Interviewer: A lone histidine sits amid a largely helical site on our target, an amidase from Acidobacteriota. The target sequence is: MDPNLTSPPVTPLAADLLQHVQVLSTTMRIHDLTIDKPEIIEYLRRIAPSKQEIALVHALEVGITEMQARRERRH

The starting antibody Fv, numbered sequentially along each chain, is: VH: EVQLVESGGGLVQPGGSLRLSCAASGYTISEYPINWVRQAPGKGLEWVGWIDSDIGAKTYAADFKRRFTFSLDTSKSTAYLQMNSLRAEDTAVYYCAKQITIIEHYTRVIDVWGQGTLVTVSS VL: DIQLTQSPSSLSASVGDRVTITCSASQDGGKNLNWYQQKPGKAPKVLIYFASNLMSGVPSRFSGSGSGTDFTLTISSLQPEDFATYYCQQNYLVIITFGQGTKVEIK

A model of the two together, with the target as the first chain:
């Protein structure tokens, strides 16, 4: 019987307990990620709970877009 | 029923300025991003940019970044497009349009469009 | 920015014909592509999102397919109300672009 596991069935190592992001071929999964950056927290607090996830994804897109634009400007 | 109505278009000289309005009804205008899209006569659709006041974001297509400014007045349920230093090639029908995000894939869809307002830039 | 190239630029077809329109993207954006219909003098209307999903109320004769850089809009049996210009639109990151459009005219 193949168990449906999201973590090792044995005692996990400390590094495994901190691995909260999985990047797959067509998706990314985030599980139990704790972020204690005050500026990120304050940004999301101003946003309705129902929109907080959309806002987080949007912030990642803006960041990636800016990093791509910086690469193009540098030659 | 969700509706968007553009106004403020008209004839303006090159180098001039014009402010377009986009009045929203049937929903709270700040809840969803407003896109501005233009279409020159006989030509295709060109994205100008969008504003989402709830998340504090604006994005402009590169060609408009220095000349166009978006704003929103929630008390009047109205979005604005301020256009400065207008050129003949800015002659177009200007649409405002509501965007939604479909959570399943975080897909952005421009779901409700206004009927557009014509801006003519000519001497 | 992702550039979108539609083909053909225009076509003539008869009621009942199967119509196929393609959209090629300059980069791989997965399935982040939408299709819009615009009739003369009217605002655009979204037909398809995420490459293949029909918007509510869109007739089932419309279908979309593709992923990566090559996408197709198909009208299985063209109806009189389907004579319009069709646009693909990409959703890659925060910048939006449209294809040049494909005009479908009556033969």
């Amino acid at each position: 019987m193949d168990p449906n596991l999201t973590s090792p069935p044995v005692t996990p190592l400390a590094a495994d307990l901190l691995q909260h992001v999985q990047v797959l071929s067509t998706t990314m999964r985030i599980h139990d990620l704790t972020i204690d950056k005050p500026e990120i927290i304050e940004y999301l607090r101003r946003i309705a709970p129902s929109k907080q996830e959309i806002a987080l994804v949007h912030a990642l897109e803006v960041g990636i877009t800016e990093m791509q634009a910086r690469r193009e400007r540098r030659h | 029923e969700v509706q968007l109505v553009e106004s403020g278009g008209g004839l303006v000289q090159p180098g001039g300025s014009l402010r377009l309005s986009c009045a929203a009804s049937g929903y709270t205008i700040s809840e969803y991003p407003i896109n501005w899209v233009r279409q020159a006569p006989g030509k295709g659709l060109e994205w100008v940019g969008w504003i989402d006041s709830d998340i504090g974001a604006k994005t402009y297509a590169a060609d408009f970044k220095r000349r166009f400014t978006f704003s929103l007045d929630t008390s009047k349920s109205t979005a604005y497009l301020q256009m400065n230093s207008l050129r003949a090639e800015d002659t177009a029908v200007y649409y405002c349009a509501k965007q939604i995000t479909i959570i399943e894939h975080y897909t952005r869809v421009i779901d409700v469009w206004g009927q557009g307002t014509l801006v003519t830039v000519s001497s | 920015d992702i550039q979108l190239t539609q083909s053909p630029s225009s076509l003539s077809a008869s009621v009942g014909d199967r119509v196929t329109i393609t959209c090629s993207a300059s980069q791989d954006g997965g399935k982040n592509l939408n299709w819009y219909q615009q009739k003369p003098g009217k605002a655009p209307k979204v037909l398809i999102y995420f490459a293949s999903n029909l918007m509510s109320g869109v007739p089932s004769r419309f279908s979309g397919s593709g992923s990566g850089t090559d996408f197709t809009l198909t009208i299985s049996s063209l109806q009189p109300e389907d004579f319009a210009t069709y646009y693909c639109q990409q959703n890659y990151l925060v910048i939006i672009t449209f294809g040049q459009g494909t005009k479908v005219e009556i033969k």

How do they meet?

Designer: Target His58 lies against heavy-chain Trp50, Ile55 and Ala57. Acidic heavy-chain residues approach target Lys51, while the light chain covers the stretch from target Glu61 to Thr65. Every structure and effect on binding here is a computed prediction, not a measurement.

Interviewer: What happens with heavy-chain glutamate 31 to lysine, aspartate 52 to proline and threonine 101 to valine, plus light-chain leucine 93 to methionine?

Designer: A large predicted loss, with no reliable pose. Heavy-chain Glu31 and Asp52 originally engage target Lys51, so making that region more positive may hurt, but no substitution is isolated.

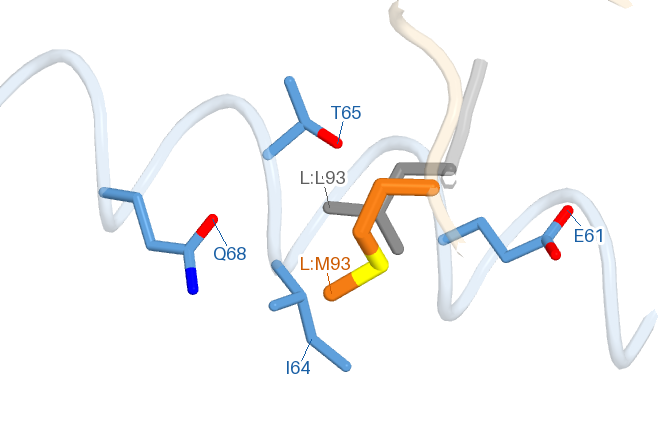
Light-chain leucine 93 to methionine, old side chain gray and new orange, with target Glu61, Ile64, Thr65 and Gln68 in blue. In every panel, a dashed line is a polar contact in that particular model; a bond that most other predictions lack is treated as absent in the text.

Interviewer: And heavy-chain tyrosine 106 to arginine?

Designer: The modelled interface deteriorates. Tyrosine hydrogen-bonds to target Glu53 and rests against it and Val57. Arginine could in principle pair with the glutamate, but its placement is too uncertain to interpret.

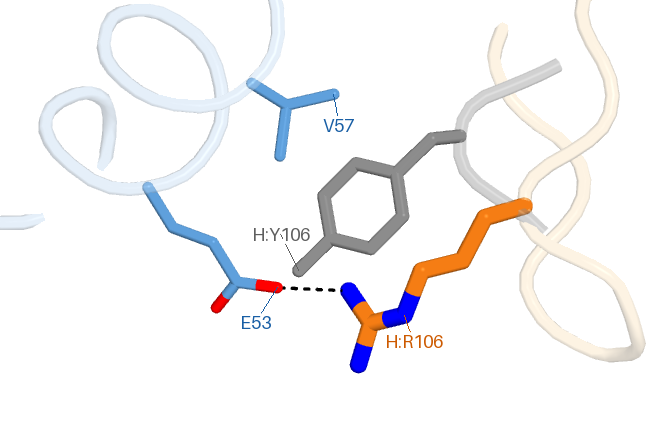
Heavy-chain tyrosine 106 to arginine, with target Glu53 and Val57.

Interviewer: What about heavy-chain glycine 56 to leucine?

Designer: A predicted gain, making this the current lead. Glycine has no consistent contact, whereas leucine reaches target Tyr43 and Arg46. That packing apparently outweighs losing heavy-chain Asp52's salt bridge to target Lys51 and some packing by heavy-chain Asp54 and Thr101.

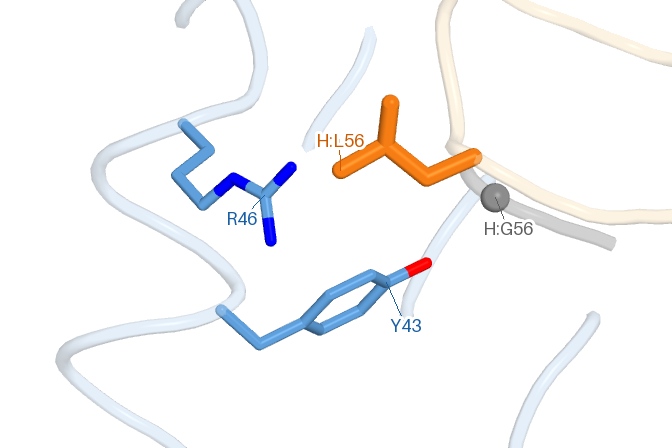
Heavy-chain glycine 56 to leucine, with target Tyr43 and Arg46.

Interviewer: From there, heavy-chain tyrosine 106 to glycine?

Designer: That brings a predicted loss. The contacts with target Glu53 and Val57 vanish, and heavy-chain Ile103 leaves target Ile54. Together with the arginine result, this suggests that the hydroxyl-bearing ring matters beyond its bulk.

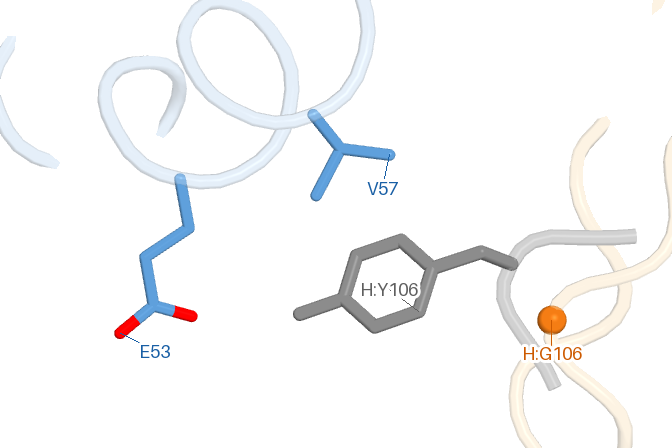
Heavy-chain tyrosine 106 to glycine, with target Glu53 and Val57.

Interviewer: Take heavy-chain aspartate 54 to asparagine and arginine 108 to glutamine, with light-chain tyrosine 92 to phenylalanine and leucine 93 to isoleucine.

Designer: The modelled interface deteriorates sharply, leaving no dependable pose. The heavy-chain substitutions remove charges that pair with target Lys51 and Glu61, a possible cause that cannot be separated from the light-chain changes.

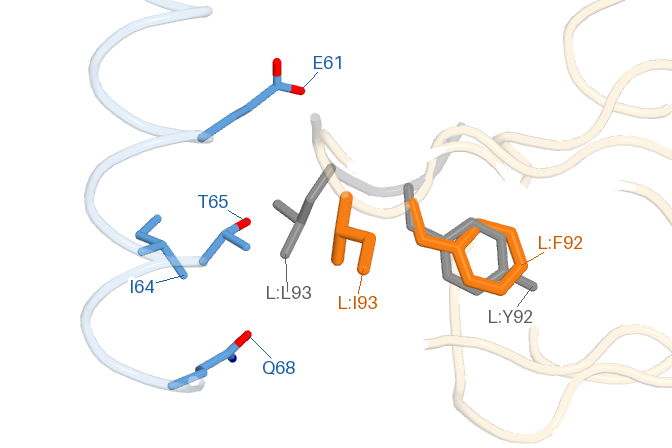
Light-chain leucine 93 to isoleucine and tyrosine 92 to phenylalanine, with target Glu61, Ile64, Thr65 and Gln68.

Interviewer: How does heavy-chain isoleucine 55 to valine fare?

Designer: It gives a predicted loss. Valine keeps the backbone hydrogen bond to target Tyr43 and still touches Ile47 and Ala55, but misses His58. Being one carbon shorter probably costs it that reach.

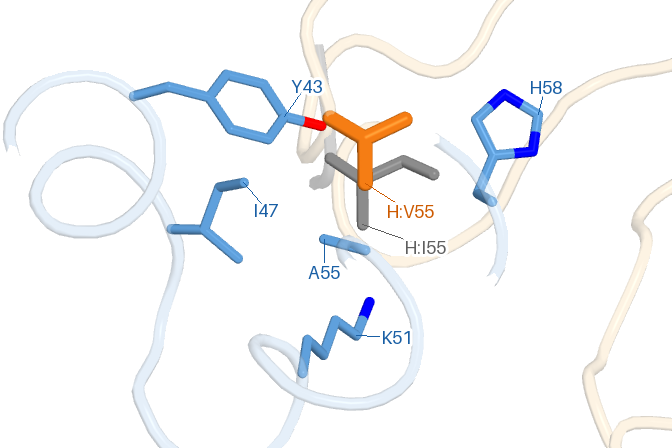
Heavy-chain isoleucine 55 to valine, with target Tyr43, Ile47, Ala55 and His58.

Interviewer: And heavy-chain aspartate 54 to serine?

Designer: The modelled interface improves, and serine joins the current lead. Simple packing replaces the salt bridge to target Lys51, and heavy-chain Thr101 regains target Ile54. Perhaps a small neutral residue is easier to bury here.

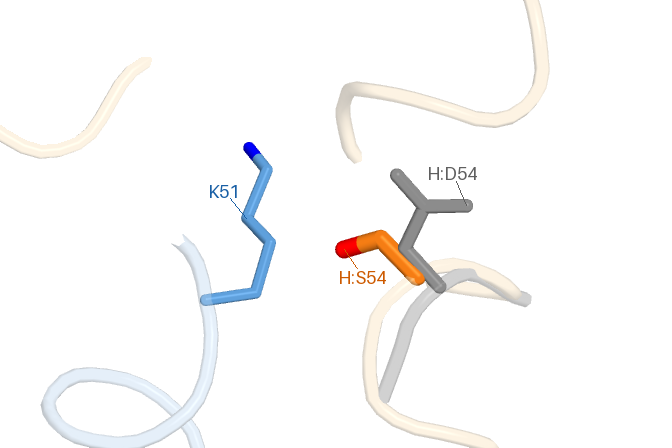
Heavy-chain aspartate 54 to serine, with target Lys51.

Interviewer: What does light-chain valine 94 to isoleucine do?

Designer: The prediction is essentially unchanged, so valine stays. Both touch target Glu61, Val62 and Thr65, and the extra carbon finds no new partner.

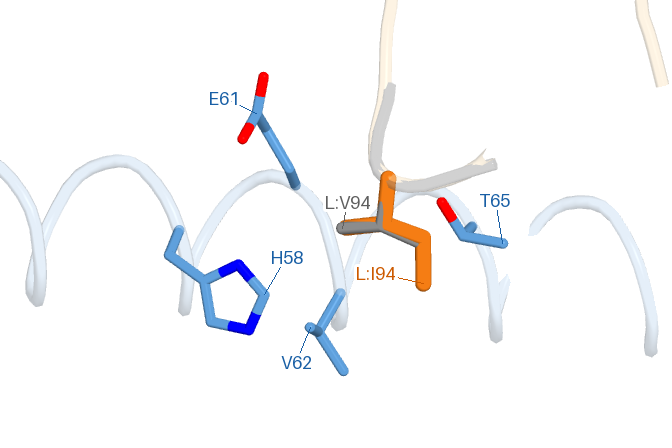
Light-chain valine 94 to isoleucine, with target His58, Glu61, Val62 and Thr65.

Interviewer: Heavy-chain isoleucine 103 to leucine?

Designer: The modelled interface holds level, and isoleucine remains. Either isomer offers a hydrophobic surface to target Ile54.

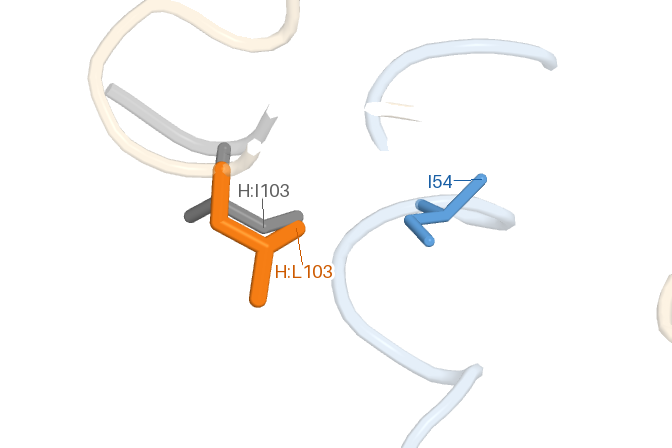
Heavy-chain isoleucine 103 to leucine, with target Ile54.

Interviewer: What about heavy-chain isoleucine 55 to serine?

Designer: The predicted loss is large. Serine touches target Tyr43 but gives up the backbone hydrogen bond and the contacts with Ile47, Ala55 and His58. Heavy-chain Ser54 and Ala57 lose their partners too, suggesting that isoleucine's hydrophobic bulk seats the whole loop.

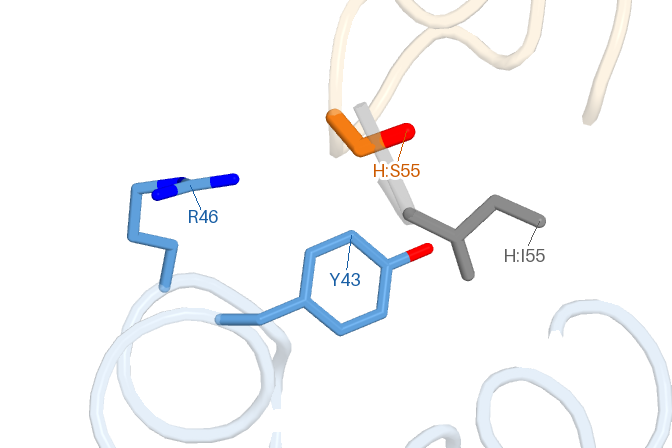
Heavy-chain isoleucine 55 to serine, with target Tyr43 and Arg46 and the old binder overlaid on the new pose.

Interviewer: And heavy-chain threonine 101 to glutamine?

Designer: No appreciable predicted change, so threonine stays. Glutamine still meets target Ile54, although heavy-chain Ile103 loses that contact.

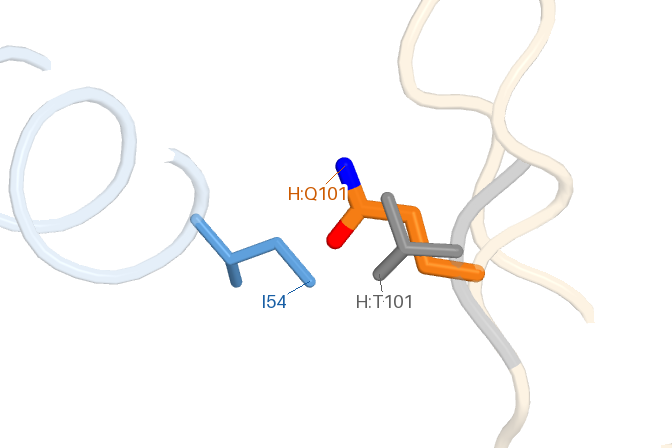
Heavy-chain threonine 101 to glutamine, with target Ile54.

Interviewer: Consider heavy-chain glutamate 31 to leucine, serine 54 to leucine and isoleucine 55 to valine, with light-chain tyrosine 92 to leucine.

Designer: The modelled interface deteriorates greatly. Heavy-chain Leu54 takes over the backbone bond to target Tyr43, heavy-chain Val55 shifts to target His58 and Ala59, and heavy-chain residue 31 loses its backbone bond to target Lys51. The binder seems to slide along the helix, though no single substitution can be blamed.

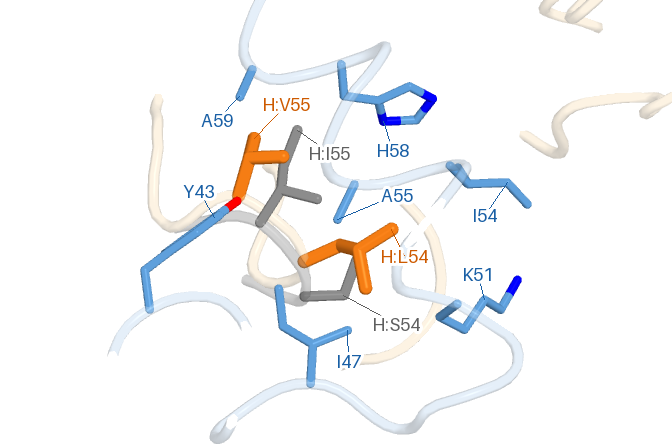
Heavy-chain isoleucine 55 to valine and serine 54 to leucine, with target Tyr43, Lys51, His58 and Ala59 and the old binder overlaid on the new pose.

Interviewer: How about light-chain valine 94 to histidine?

Designer: It comes out about even in the prediction and is not kept. Histidine trades target Glu61 for His58, retains Val62 and Thr65, and hydrogen-bonds to that threonine. These changes may offset one another.

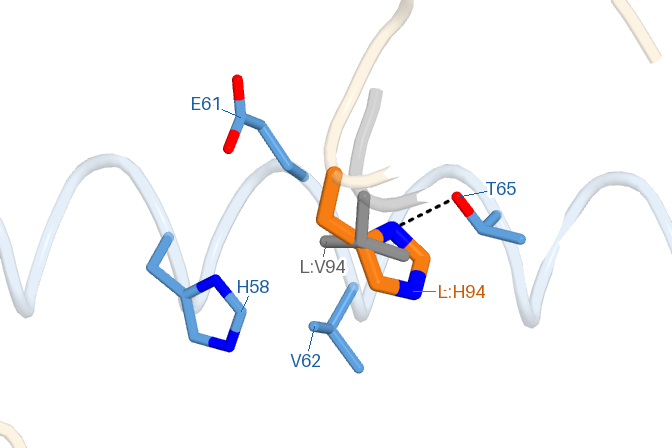
Light-chain valine 94 to histidine, with target His58, Glu61, Val62 and Thr65.

Interviewer: This step combines heavy-chain serine 54 to aspartate, threonine 101 to isoleucine, isoleucine 103 to threonine and histidine 105 to glycine. What results?

Designer: A predicted loss. The salt bridge to target Lys51 returns, but heavy-chain positions 101 and 103 largely release target Ile54, while 105 has no lasting contact either way. Both the thinner packing and undoing the serine could contribute.

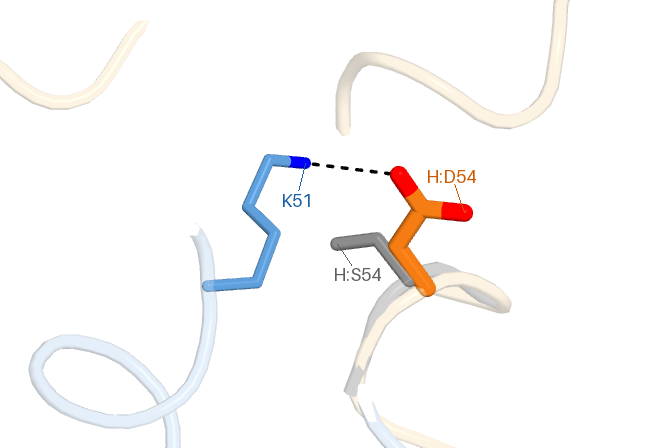
Heavy-chain serine 54 to aspartate, with target Lys51.

Interviewer: And heavy-chain leucine 56 to glutamate and isoleucine 103 to aspartate, with light-chain leucine 93 to asparagine and valine 94 to lysine?

Designer: Together they produce a large predicted loss. Heavy-chain Glu56 forms a salt bridge with target Arg46, but heavy-chain Asp103 leaves target Ile54, light-chain Asn93 loses target Ile64, and light-chain Lys94 loses target Glu61. Making so many hydrophobic contacts polar probably costs more than an ion pair repays.

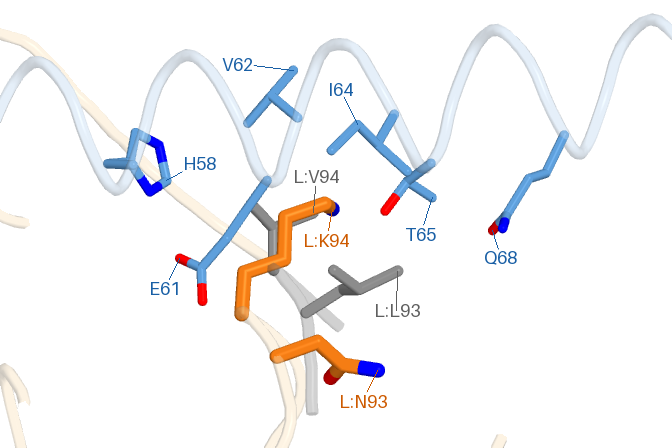
Light-chain valine 94 to lysine and leucine 93 to asparagine, with target Glu61, Val62, Ile64 and Thr65.

Interviewer: What of light-chain leucine 93 to proline?

Designer: The modelled interface deteriorates. Leucine lies against target Glu61 and Ile64, whereas proline only grazes Glu61 and Thr65. Light-chain Val94 also loses target Thr65, so proline may both shorten the reach and reshape the loop.

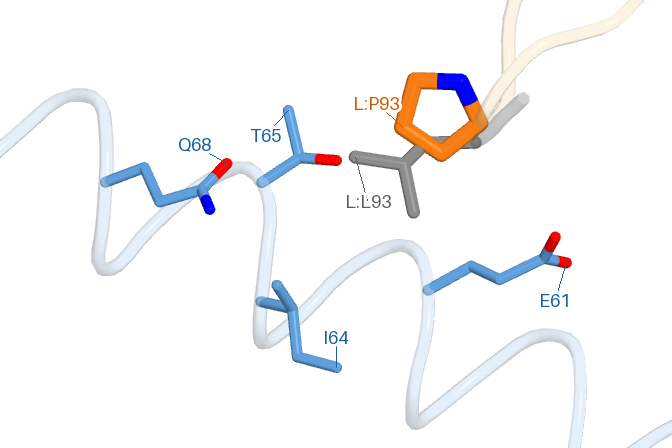
Light-chain leucine 93 to proline, with target Glu61, Ile64, Thr65 and Gln68.

Interviewer: Take heavy-chain tyrosine 32 to phenylalanine, threonine 59 to aspartate and tyrosine 106 to alanine, plus light-chain valine 94 to alanine.

Designer: A loss is predicted. Heavy-chain Asp59 gains a hydrogen bond to target His58, but heavy-chain Ala106 loses target Glu53 and Val57, and light-chain Ala94 merely brushes the helix. Removing heavy-chain Tyr106 is a likely contributor, given the earlier steps.

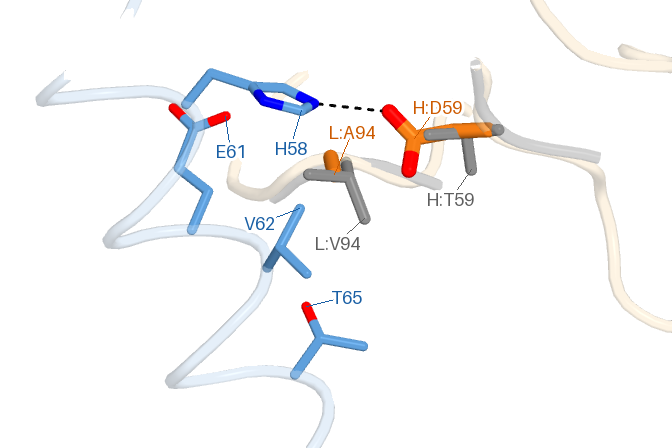
Light-chain valine 94 to alanine and heavy-chain threonine 59 to aspartate, with target His58, Glu61, Val62 and Thr65.

Interviewer: And heavy-chain proline 33 to glycine, tryptophan 50 to leucine and isoleucine 103 to leucine, with light-chain valine 94 to isoleucine?

Designer: The modelled interface improves, and all four enter the current lead. Heavy-chain Leu50 gives up tryptophan's contact with target His58, heavy-chain Gly33 has no steady partner, and heavy-chain Ile55 gains target Ile54. The other two substitutions keep their contacts and are neutral alone, which points to heavy-chain positions 33 and 50 or a combined effect. The contacts do not settle it.

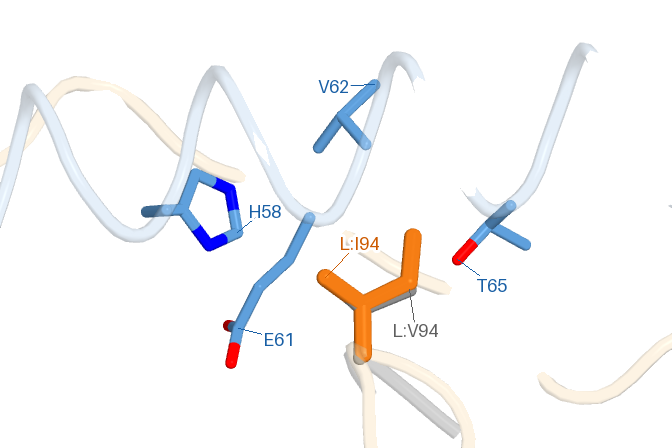
Light-chain valine 94 to isoleucine, with target His58, Glu61, Val62 and Thr65.

Interviewer: Which design is best overall?

Designer: That one, a large predicted gain over the start, with an interface modelled at moderate confidence. It carries heavy-chain Gly33, Leu50, Ser54, Leu56 and Leu103, and light-chain Ile94: VH: EVQLVESGGGLVQPGGSLRLSCAASGYTISEYGINWVRQAPGKGLEWVGLIDSSILAKTYAADFKRRFTFSLDTSKSTAYLQMNSLRAEDTAVYYCAKQITILEHYTRVIDVWGQGTLVTVSS VL: DIQLTQSPSSLSASVGDRVTITCSASQDGGKNLNWYQQKPGKAPKVLIYFASNLMSGVPSRFSGSGSGTDFTLTISSLQPEDFATYYCQQNYLIIITFGQGTKVEIK

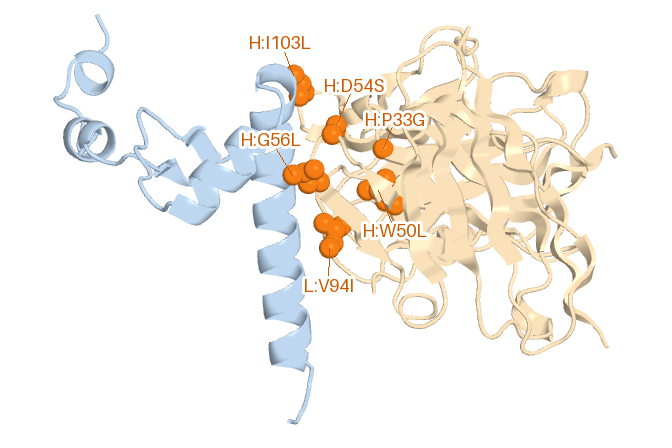
The final complex, target pale blue and binder pale orange, with side chains that differ from the start as orange spheres.

Interviewer: So what does this target want from a binder?

Designer: The predictions favor hydrophobic side chains with enough reach. On the heavy chain, that means isoleucine at 55 against target Ile54, Ala55 and His58, and leucine at 56 against target Tyr43, Arg46 and Ile47. Heavy-chain 54 prefers serine to aspartate, and heavy-chain 106 prefers tyrosine for meeting target Glu53 and Val57. Heavy-chain Arg108 pairs with target Glu61, though no step isolates its contribution.

Light-chain 93 favors leucine against target Glu61 and Ile64. There is more latitude at light-chain 94, which accepts valine, isoleucine or histidine, and at heavy-chain 103, where leucine or isoleucine covers target Ile54. The predictions argue against shrinking heavy-chain Ile55, replacing heavy-chain Tyr106, putting proline at light-chain 93, or trading broad hydrophobic packing for a salt bridge.